# Side-chain swaps in a nanobody against an RNA methyltransferase

The target was ribosomal RNA small subunit methyltransferase E from Clostridia.

Target sequence: MPLFFIKETPVAGKVVKITGEDAHHISKVLRYKKGDIIEVSNGISYSGEGIIEEIDNKNNIIKVKIIKEEKDESGFTEITLFQAIPKGQKFDLIVQKNVEIGVKRIVPVFTKRIIPRYEEVKISDKIERWNKIAMEAAKQCKRKDIPLVEKPLNFQQLQEKIKNFDFFLVPWENEKSLTLKQVMNNIKKGEAQKIAIFIGPEGGFDEEEIKNCVEKGAIPLTLGKRILRTETAGFVVSTIMMYELADLGG

Starting nanobody, numbered sequentially along the chain: EVQLVESGGGVVQPGGSLRLSCAASGFTSGNLVEYWYRQAAGIERELIASIQKNGFNVYVDSVKGRFTISRDNSENTMYLQMNSLRAEDTGLYYCAKPVIRDPTEDMPGSLETYWGQGTLVTVSS

The two are predicted to dock like this:
Amino acid sequence: MPLFFIKETPVAGKVVKITGEDAHHISKVLRYKKGDIIEVSNGISYSGEGIIEEIDNKNNIIKVKIIKEEKDESGFTEITLFQAIPKGQKFDLIVQKNVEIGVKRIVPVFTKRIIPRYEEVKISDKIERWNKIAMEAAKQCKRKDIPLVEKPLNFQQLQEKIKNFDFFLVPWENEKSLTLKQVMNNIKKGEAQKIAIFIGPEGGFDEEEIKNCVEKGAIPLTLGKRILRTETAGFVVSTIMMYELADLGG
Amino acid sequence: EVQLVESGGGVVQPGGSLRLSCAASGFTSGNLVEYWYRQAAGIERELIASIQKNGFNVYVDSVKGRFTISRDNSENTMYLQMNSLRAEDTGLYYCAKPVIRDPTEDMPGSLETYWGQGTLVTVSS
């Protein structure tokens, strides 16, 4: 059953509209007809099943009557990925893969060792593109909530966010003793509602960056003896955290 | 000028308790996480507990539930309460404090870990 995102909240008995590329996909690619059942989501917490009631090919509008609704009541730990912006096109992959894993928010970060200069217009275009990638990845893996790619933060703005999380983890190659496994074994499952992971750029973190984060409450840790690439590290940590604290792995 | 001084080690029977102290002096801002380590004969120094800035404490599995790390900021002293001691807890116990030195025009910032001299804990029947 294919999933489509709508702006309205699906409520049983309500008729909602699907427009644009999704309407074309339903009618022309999938060749669905009146009476066929599809799944819809508002991209936040409500989803539902609906029966196609009308197909208007002239205007690319499909009307869907909601027959069953569902609210997400999981209460799973929310993971925010703070990702230093890497060189090249790697951020697209980071977004795509971390959406599939179940990351709730992705926040690009400017750090001292990577200082890509973006004009504000170019930043807005990249954010829009990254959020489109997030939505497309959510559709493909049938994730009903669309993860948000937020506006990039500079390092000082990131530091002010640390206190907003129950745990703020910073994988760092110079941390040799405190492991992710040890940290996870000490987290009590009822106490972790919001967790952040801060992943550095290809060149790693500057020691002053780590100092400032720890002074605000961040927890530096090692992922093991091998050094993971920046695009790999966030995916690995997110996978482990979703496995331990949320719904990954059954 | 910068010092870490451990105290409270001694000889204790299995099942007994000890409280270790680590007094710090000469430190300014720039503190990272504070650690307790131990070193048994013929083994590399191992992390056993840490206290984080936000009050989250981490313990390795071998001491979890038996050891408690704490800090008195007014005395600039860290503690390790060790209960239900076992023979394998025998070793030299160190406190450690990693500190980042601020950069200068001529030198980049650096990470330096300060260590105490250690206090010996012997658990024997």

All structures and changes in binding below were computed predictions, not measurements.

## 1. Position 100

Swapping the binder's isoleucine 100 to tyrosine raised predicted affinity, and this variant became the incumbent, the best design so far. In the CDR3 loop, Ile100 had rested against target Glu207 and Lys211; the larger ring also reached Glu208, which may explain the gain. Other contacts shifted too, and binder Asp102 lost its salt bridge to target Lys211.

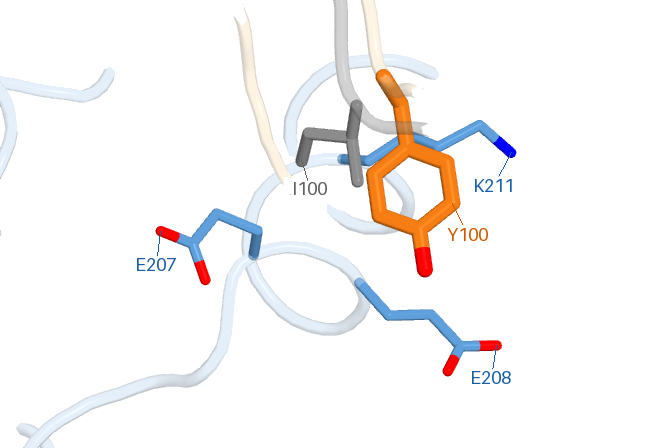
Isoleucine 100 (gray) to tyrosine (orange), with target Glu207, Glu208 and Lys211 in blue. The close-ups each come from a single predicted structure, whose polar contacts are dashed; the text counts only contacts that most of the models share.

## 2. Positions 34 and 52

Glutamate 34 to serine with glutamine 52 to alanine scored far below the incumbent. Binder Glu34, in CDR1, had no lasting target contact, while Gln52, in CDR2, lay against target Ile219. The variant could not be placed reliably. Alanine may have been too short to reach Ile219, but either swap could have been responsible.

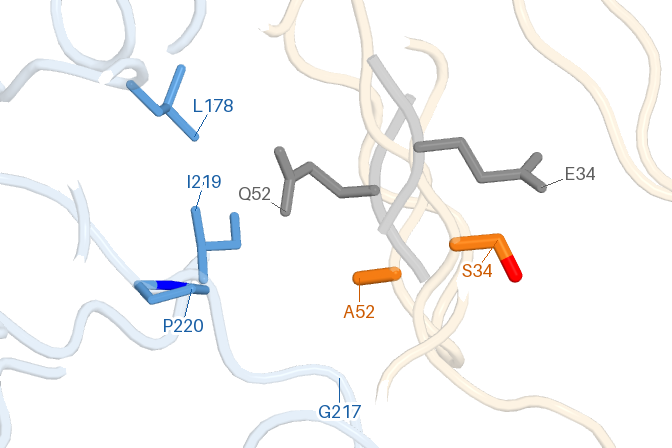
Glutamine 52 to alanine and glutamate 34 to serine, with target Leu178, Ile219 and Pro220.

## 3. Position 58

Valine 58 to leucine was predicted to be very harmful. This CDR2 valine had nestled against target Leu178, Gln182 and Asn186, and leucine left no trustworthy model of the complex. Both side chains are hydrophobic, so the site probably selected for valine's compact shape.

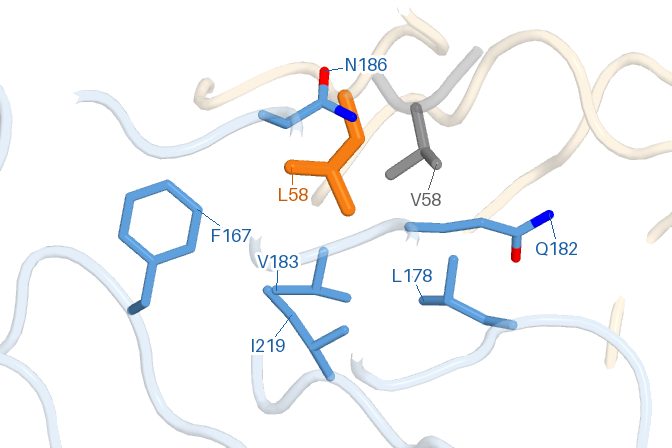
Valine 58 to leucine, with target Leu178, Gln182 and Asn186.

## 4. Position 35

With tyrosine 35 to aspartate, predicted affinity was much lower. The CDR1 tyrosine had hydrogen-bonded to target Glu175, whereas the variant's placement was uncertain. Aspartate was probably too short for that bond, and its negative charge may have repelled the glutamate.

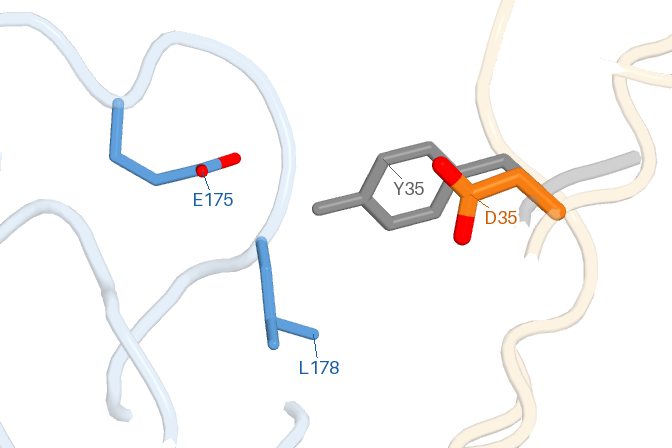
Tyrosine 35 to aspartate, with target Glu175 and Leu178.

## 5. Positions 59 and 100

Tyrosine 59 to valine plus tyrosine 100 to phenylalanine scored below the incumbent. In CDR2, Val59 kept the backbone hydrogen bond to target Asn186, and Phe100 kept tyrosine's partners. However, binder Lys53 parted from target Gly217, and binder Phe56 from target Ile187. The cost may therefore have been indirect.

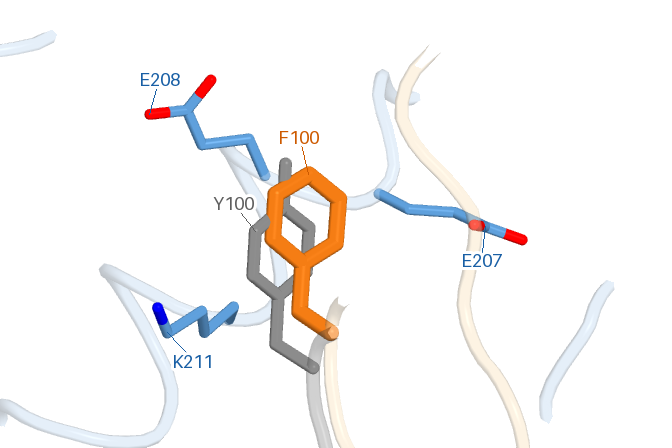
Tyrosine 100 to phenylalanine, with target Glu207, Glu208 and Lys211.

## 6. Positions 57 and 107

Together, asparagine 57 to leucine and methionine 107 to glutamate were predicted to be helpful, and both were kept. Position 57, in CDR2, only grazed target Asn186 before and after, and position 107, in CDR3, had no lasting partner. The contacts did not explain the gain.

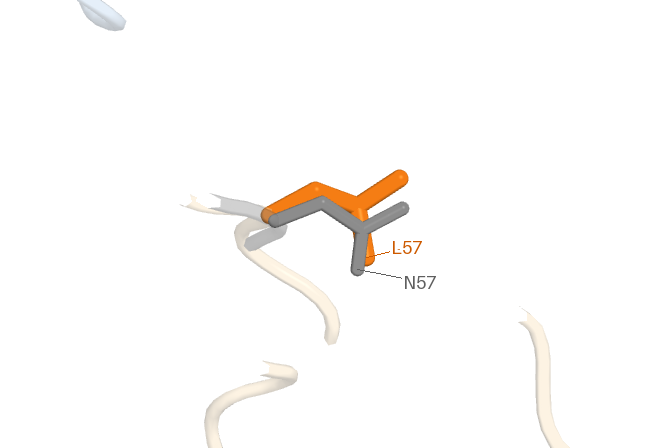
Asparagine 57 to leucine, with no target residue near enough to draw.

## 7. Position 56

Phenylalanine 56 to leucine was predicted to be harmless but no improvement, so the incumbent stayed. The CDR2 ring had covered a largely hydrophobic target patch of Phe167, Val183, Asn186, Ile187 and Ile219. Leucine lost only Val183 and apparently still buried enough of the patch.

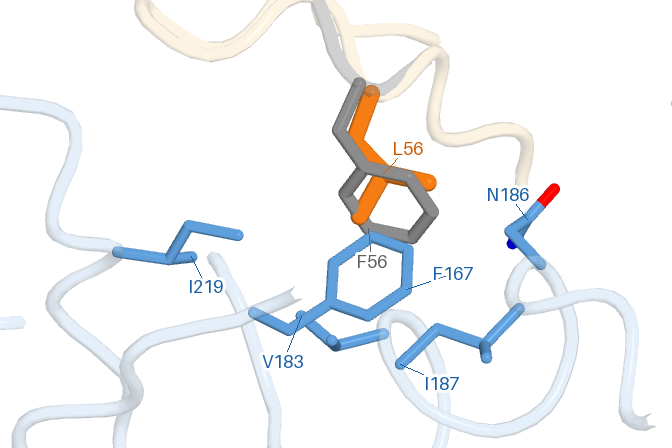
Phenylalanine 56 to leucine, with target Phe167, Val183, Ile187 and Ile219.

## 8. Position 56 again

Phenylalanine 56 to tryptophan scored about level with the incumbent and was not kept. The bigger ring met the same target residues, while binder Val58 slipped away from target Gln182. The patch seemed to accept hydrophobic side chains of several sizes without rewarding bulk.

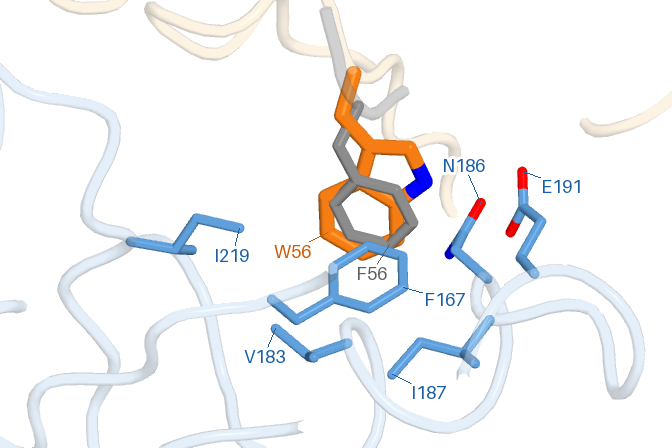
Phenylalanine 56 to tryptophan, with target Phe167, Val183, Ile187 and Ile219.

## 9. Positions 59 and 111

Tyrosine 59 to glutamine with leucine 111 to arginine lowered predicted affinity. Gln59 preserved the backbone bond to target Asn186. In CDR3, Leu111 had touched target Trp172, Glu207 and Ile210, with a backbone hydrogen bond to Glu207. Arginine retained only Trp172 and formed a salt bridge to target Glu175. That charge pair may not have repaid the lost packing, although Gln59 could also have contributed.

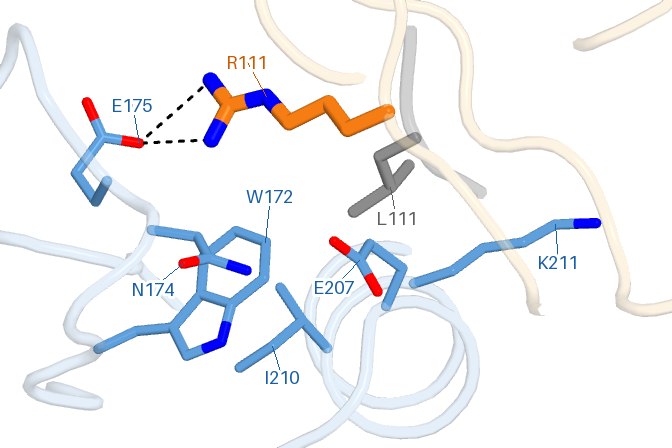
Leucine 111 to arginine, with target Trp172, Glu175, Glu207 and Ile210.

## 10. Positions 54 and 59

The variant combining asparagine 54 to phenylalanine and tyrosine 59 to proline scored far below the incumbent. No dependable binding arrangement emerged. Asn54, in CDR2, had only brushed target Asp166, Gly217 and Ile219, where a ring might not fit. Proline restricts the backbone and lacks an amide hydrogen, so it may have disturbed position 59's bond to target Asn186.

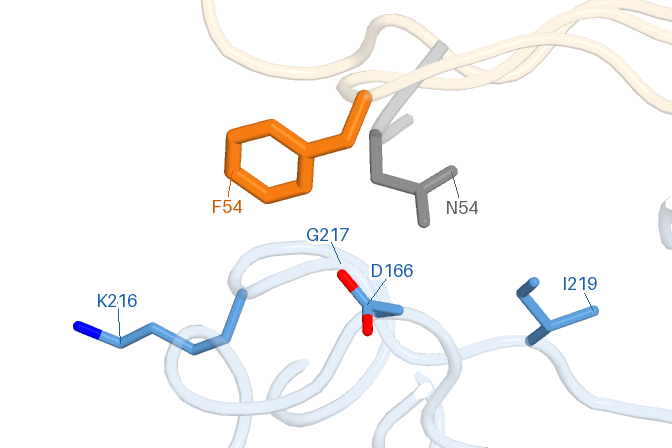
Asparagine 54 to phenylalanine, overlaid on the earlier design's pose, with target Asp166, Gly217 and Ile219.

## 11. Positions 30 and 98

After glycine 30 to proline and proline 98 to leucine, predicted affinity was higher, making this variant the incumbent. Neither position, in CDR1 and CDR3 respectively, held a steady target contact before or after, but binder Leu111 now also reached target Lys211. Adding one proline and removing another may have adjusted the loops' shapes.

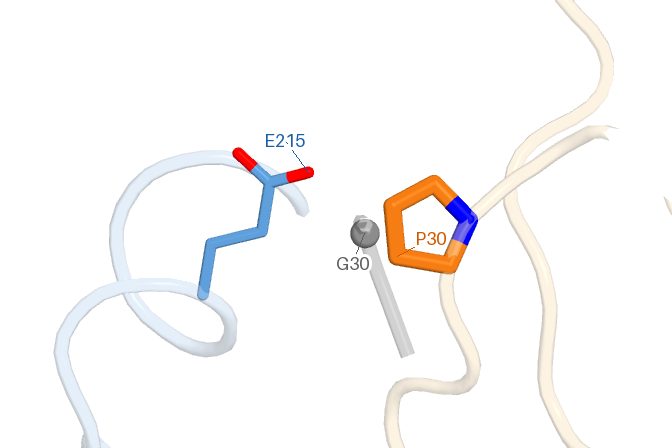
Glycine 30 to proline, with target Glu215.

## 12. Positions 59 and 111

Tyrosine 59 to aspartate alongside leucine 111 to lysine was predicted to be severely harmful. The modelled complex was too uncertain to read. Leu111 had sat against target Trp172, Glu207, Ile210 and Lys211, so lysine may have brought an unwelcome charge to a partly hydrophobic site. Asp59 could also have been costly.

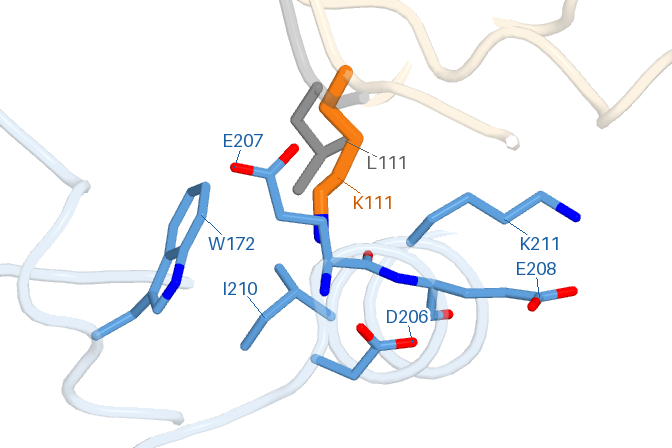
Leucine 111 to lysine, overlaid on the earlier design's pose, with target Trp172, Glu207, Ile210 and Lys211.

## 13. Position 30

Proline 30 to serine left predicted affinity essentially unchanged, and proline stayed. Neither residue engaged the target steadily. Proline itself thus seemed unnecessary, suggesting that variant 11 benefited from Leu98 or simply from losing a flexible glycine.

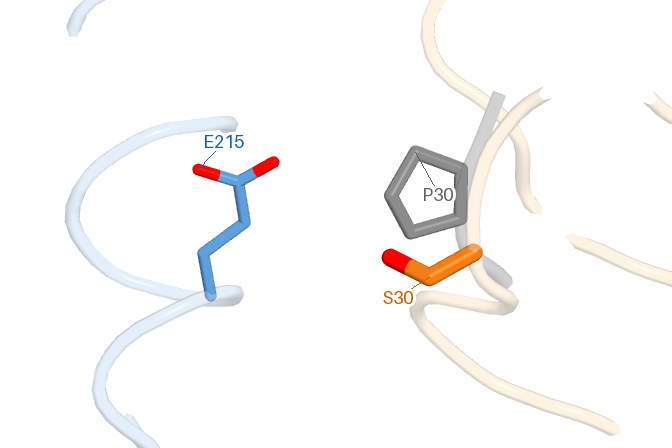
Proline 30 to serine, with target Glu215.

## 14. Positions 32 and 100

Leucine 32 to isoleucine paired with tyrosine 100 to phenylalanine scored below the incumbent. In CDR1, Ile32 still met target Val214. Tyr100 by now touched only target Lys211; phenylalanine added Glu207 and Glu208, while binder Leu111 lost Lys211. Wider contact at one position did not ensure a better variant.

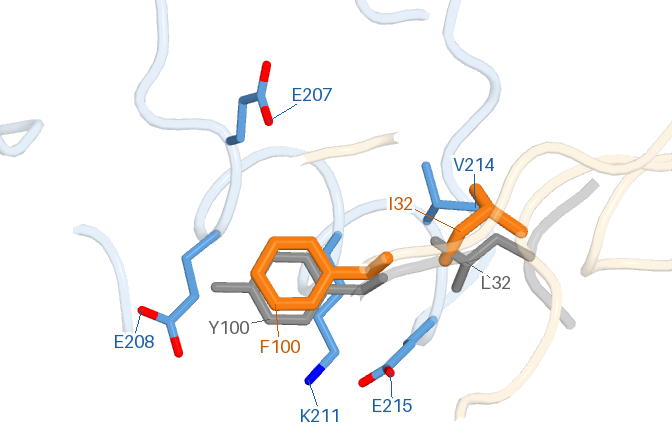
Tyrosine 100 to phenylalanine and leucine 32 to isoleucine, with target Glu207, Glu208, Lys211 and Val214.

## 15. Positions 33 and 52

Valine 33 to isoleucine and glutamine 52 to valine were jointly predicted to be harmless, with no gain, and were not kept. Ile33, in CDR1, stayed against target Pro220, and Val52 against target Ile219, while nearby contacts rearranged. Glutamine's polar tip therefore seemed dispensable.

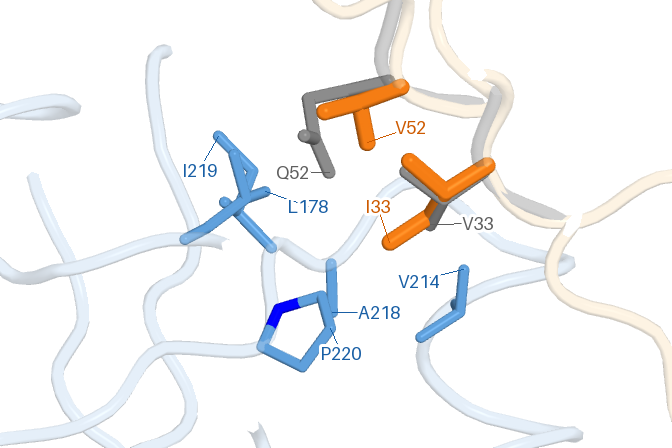
Glutamine 52 to valine and valine 33 to isoleucine, with target Ile219 and Pro220.

## 16. Positions 58 and 100

Valine 58 to tryptophan with tyrosine 100 to phenylalanine gave far lower predicted affinity. Trp58 gained a hydrogen bond to the backbone of target Gln182 but lost Asn186, and binder Tyr37, Lys53 and Phe56 all lost packing. Phe100 again added target Glu207 and Glu208. Crowding at position 58 would fit variant 3, though the swaps were not separated.

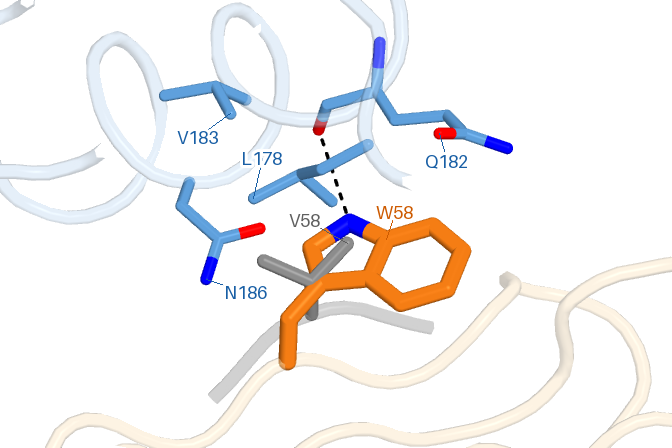
Valine 58 to tryptophan, with target Leu178, Gln182 and Asn186.

## 17. Positions 52 and 111

Glutamine 52 to isoleucine plus leucine 111 to arginine scored far below the incumbent. Ile52 reached target Leu178 as well as Ile219, while binder Leu47 lost Leu178. Arg111 kept target Trp172 and hydrogen-bonded to Asn174, but left Glu207, Ile210 and Lys211. Losing leucine's fit was a plausible cause, as was crowding by Ile52.

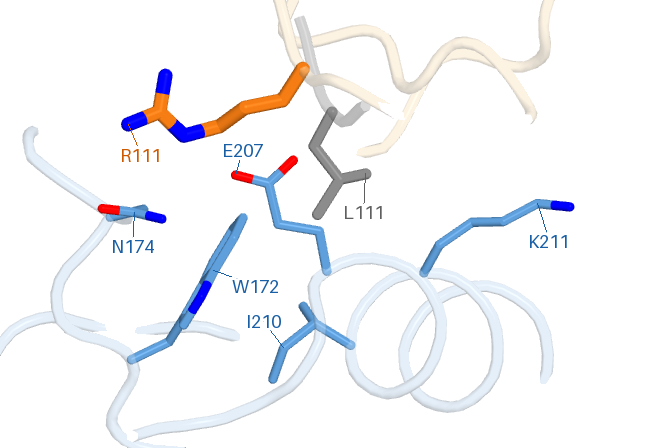
Leucine 111 to arginine, with target Trp172, Asn174, Glu207, Ile210 and Lys211.

## What the predictions favored

Variant 11 was the best overall and scored far above the start. It carried isoleucine 100 to tyrosine, asparagine 57 to leucine, methionine 107 to glutamate, glycine 30 to proline and proline 98 to leucine.

Final sequence: EVQLVESGGGVVQPGGSLRLSCAASGFTSPNLVEYWYRQAAGIERELIASIQKNGFLVYVDSVKGRFTISRDNSENTMYLQMNSLRAEDTGLYYCAKLVYRDPTEDEPGSLETYWGQGTLVTVSS

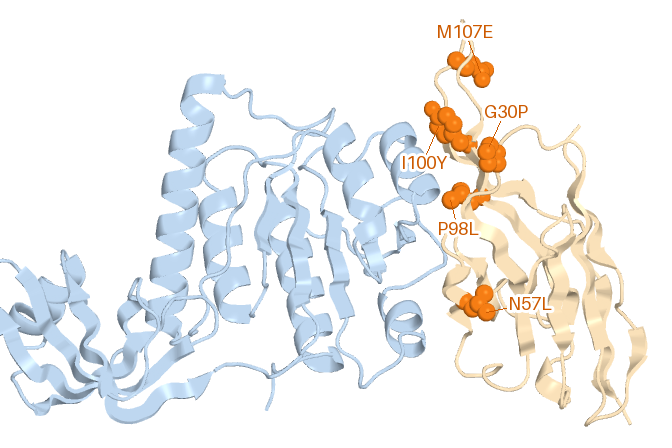
The final complex, with the target pale blue, the binder pale orange and side chains changed from the start as orange spheres.

In CDR2, the predictions favored a compact valine at 58, against target Leu178, Gln182 and Asn186, and a hydrophobic residue at 56, where phenylalanine, leucine and tryptophan all served. Position 52 seemed to need enough side chain to reach target Ile219. In CDR3, they favored tyrosine at 100, beside target Lys211, and leucine at 111, against target Trp172 and Ile210. Binder framework residues Tyr37, Leu47, Val60 and Lys64 also met the target but were never varied.

The predictions argued against extra bulk at 58 and aspartate at 35. Every variant with a positive charge at 111, phenylalanine at 100 or a replacement for Tyr59 also scored lower, so these looked best avoided, although each was tested only alongside another swap.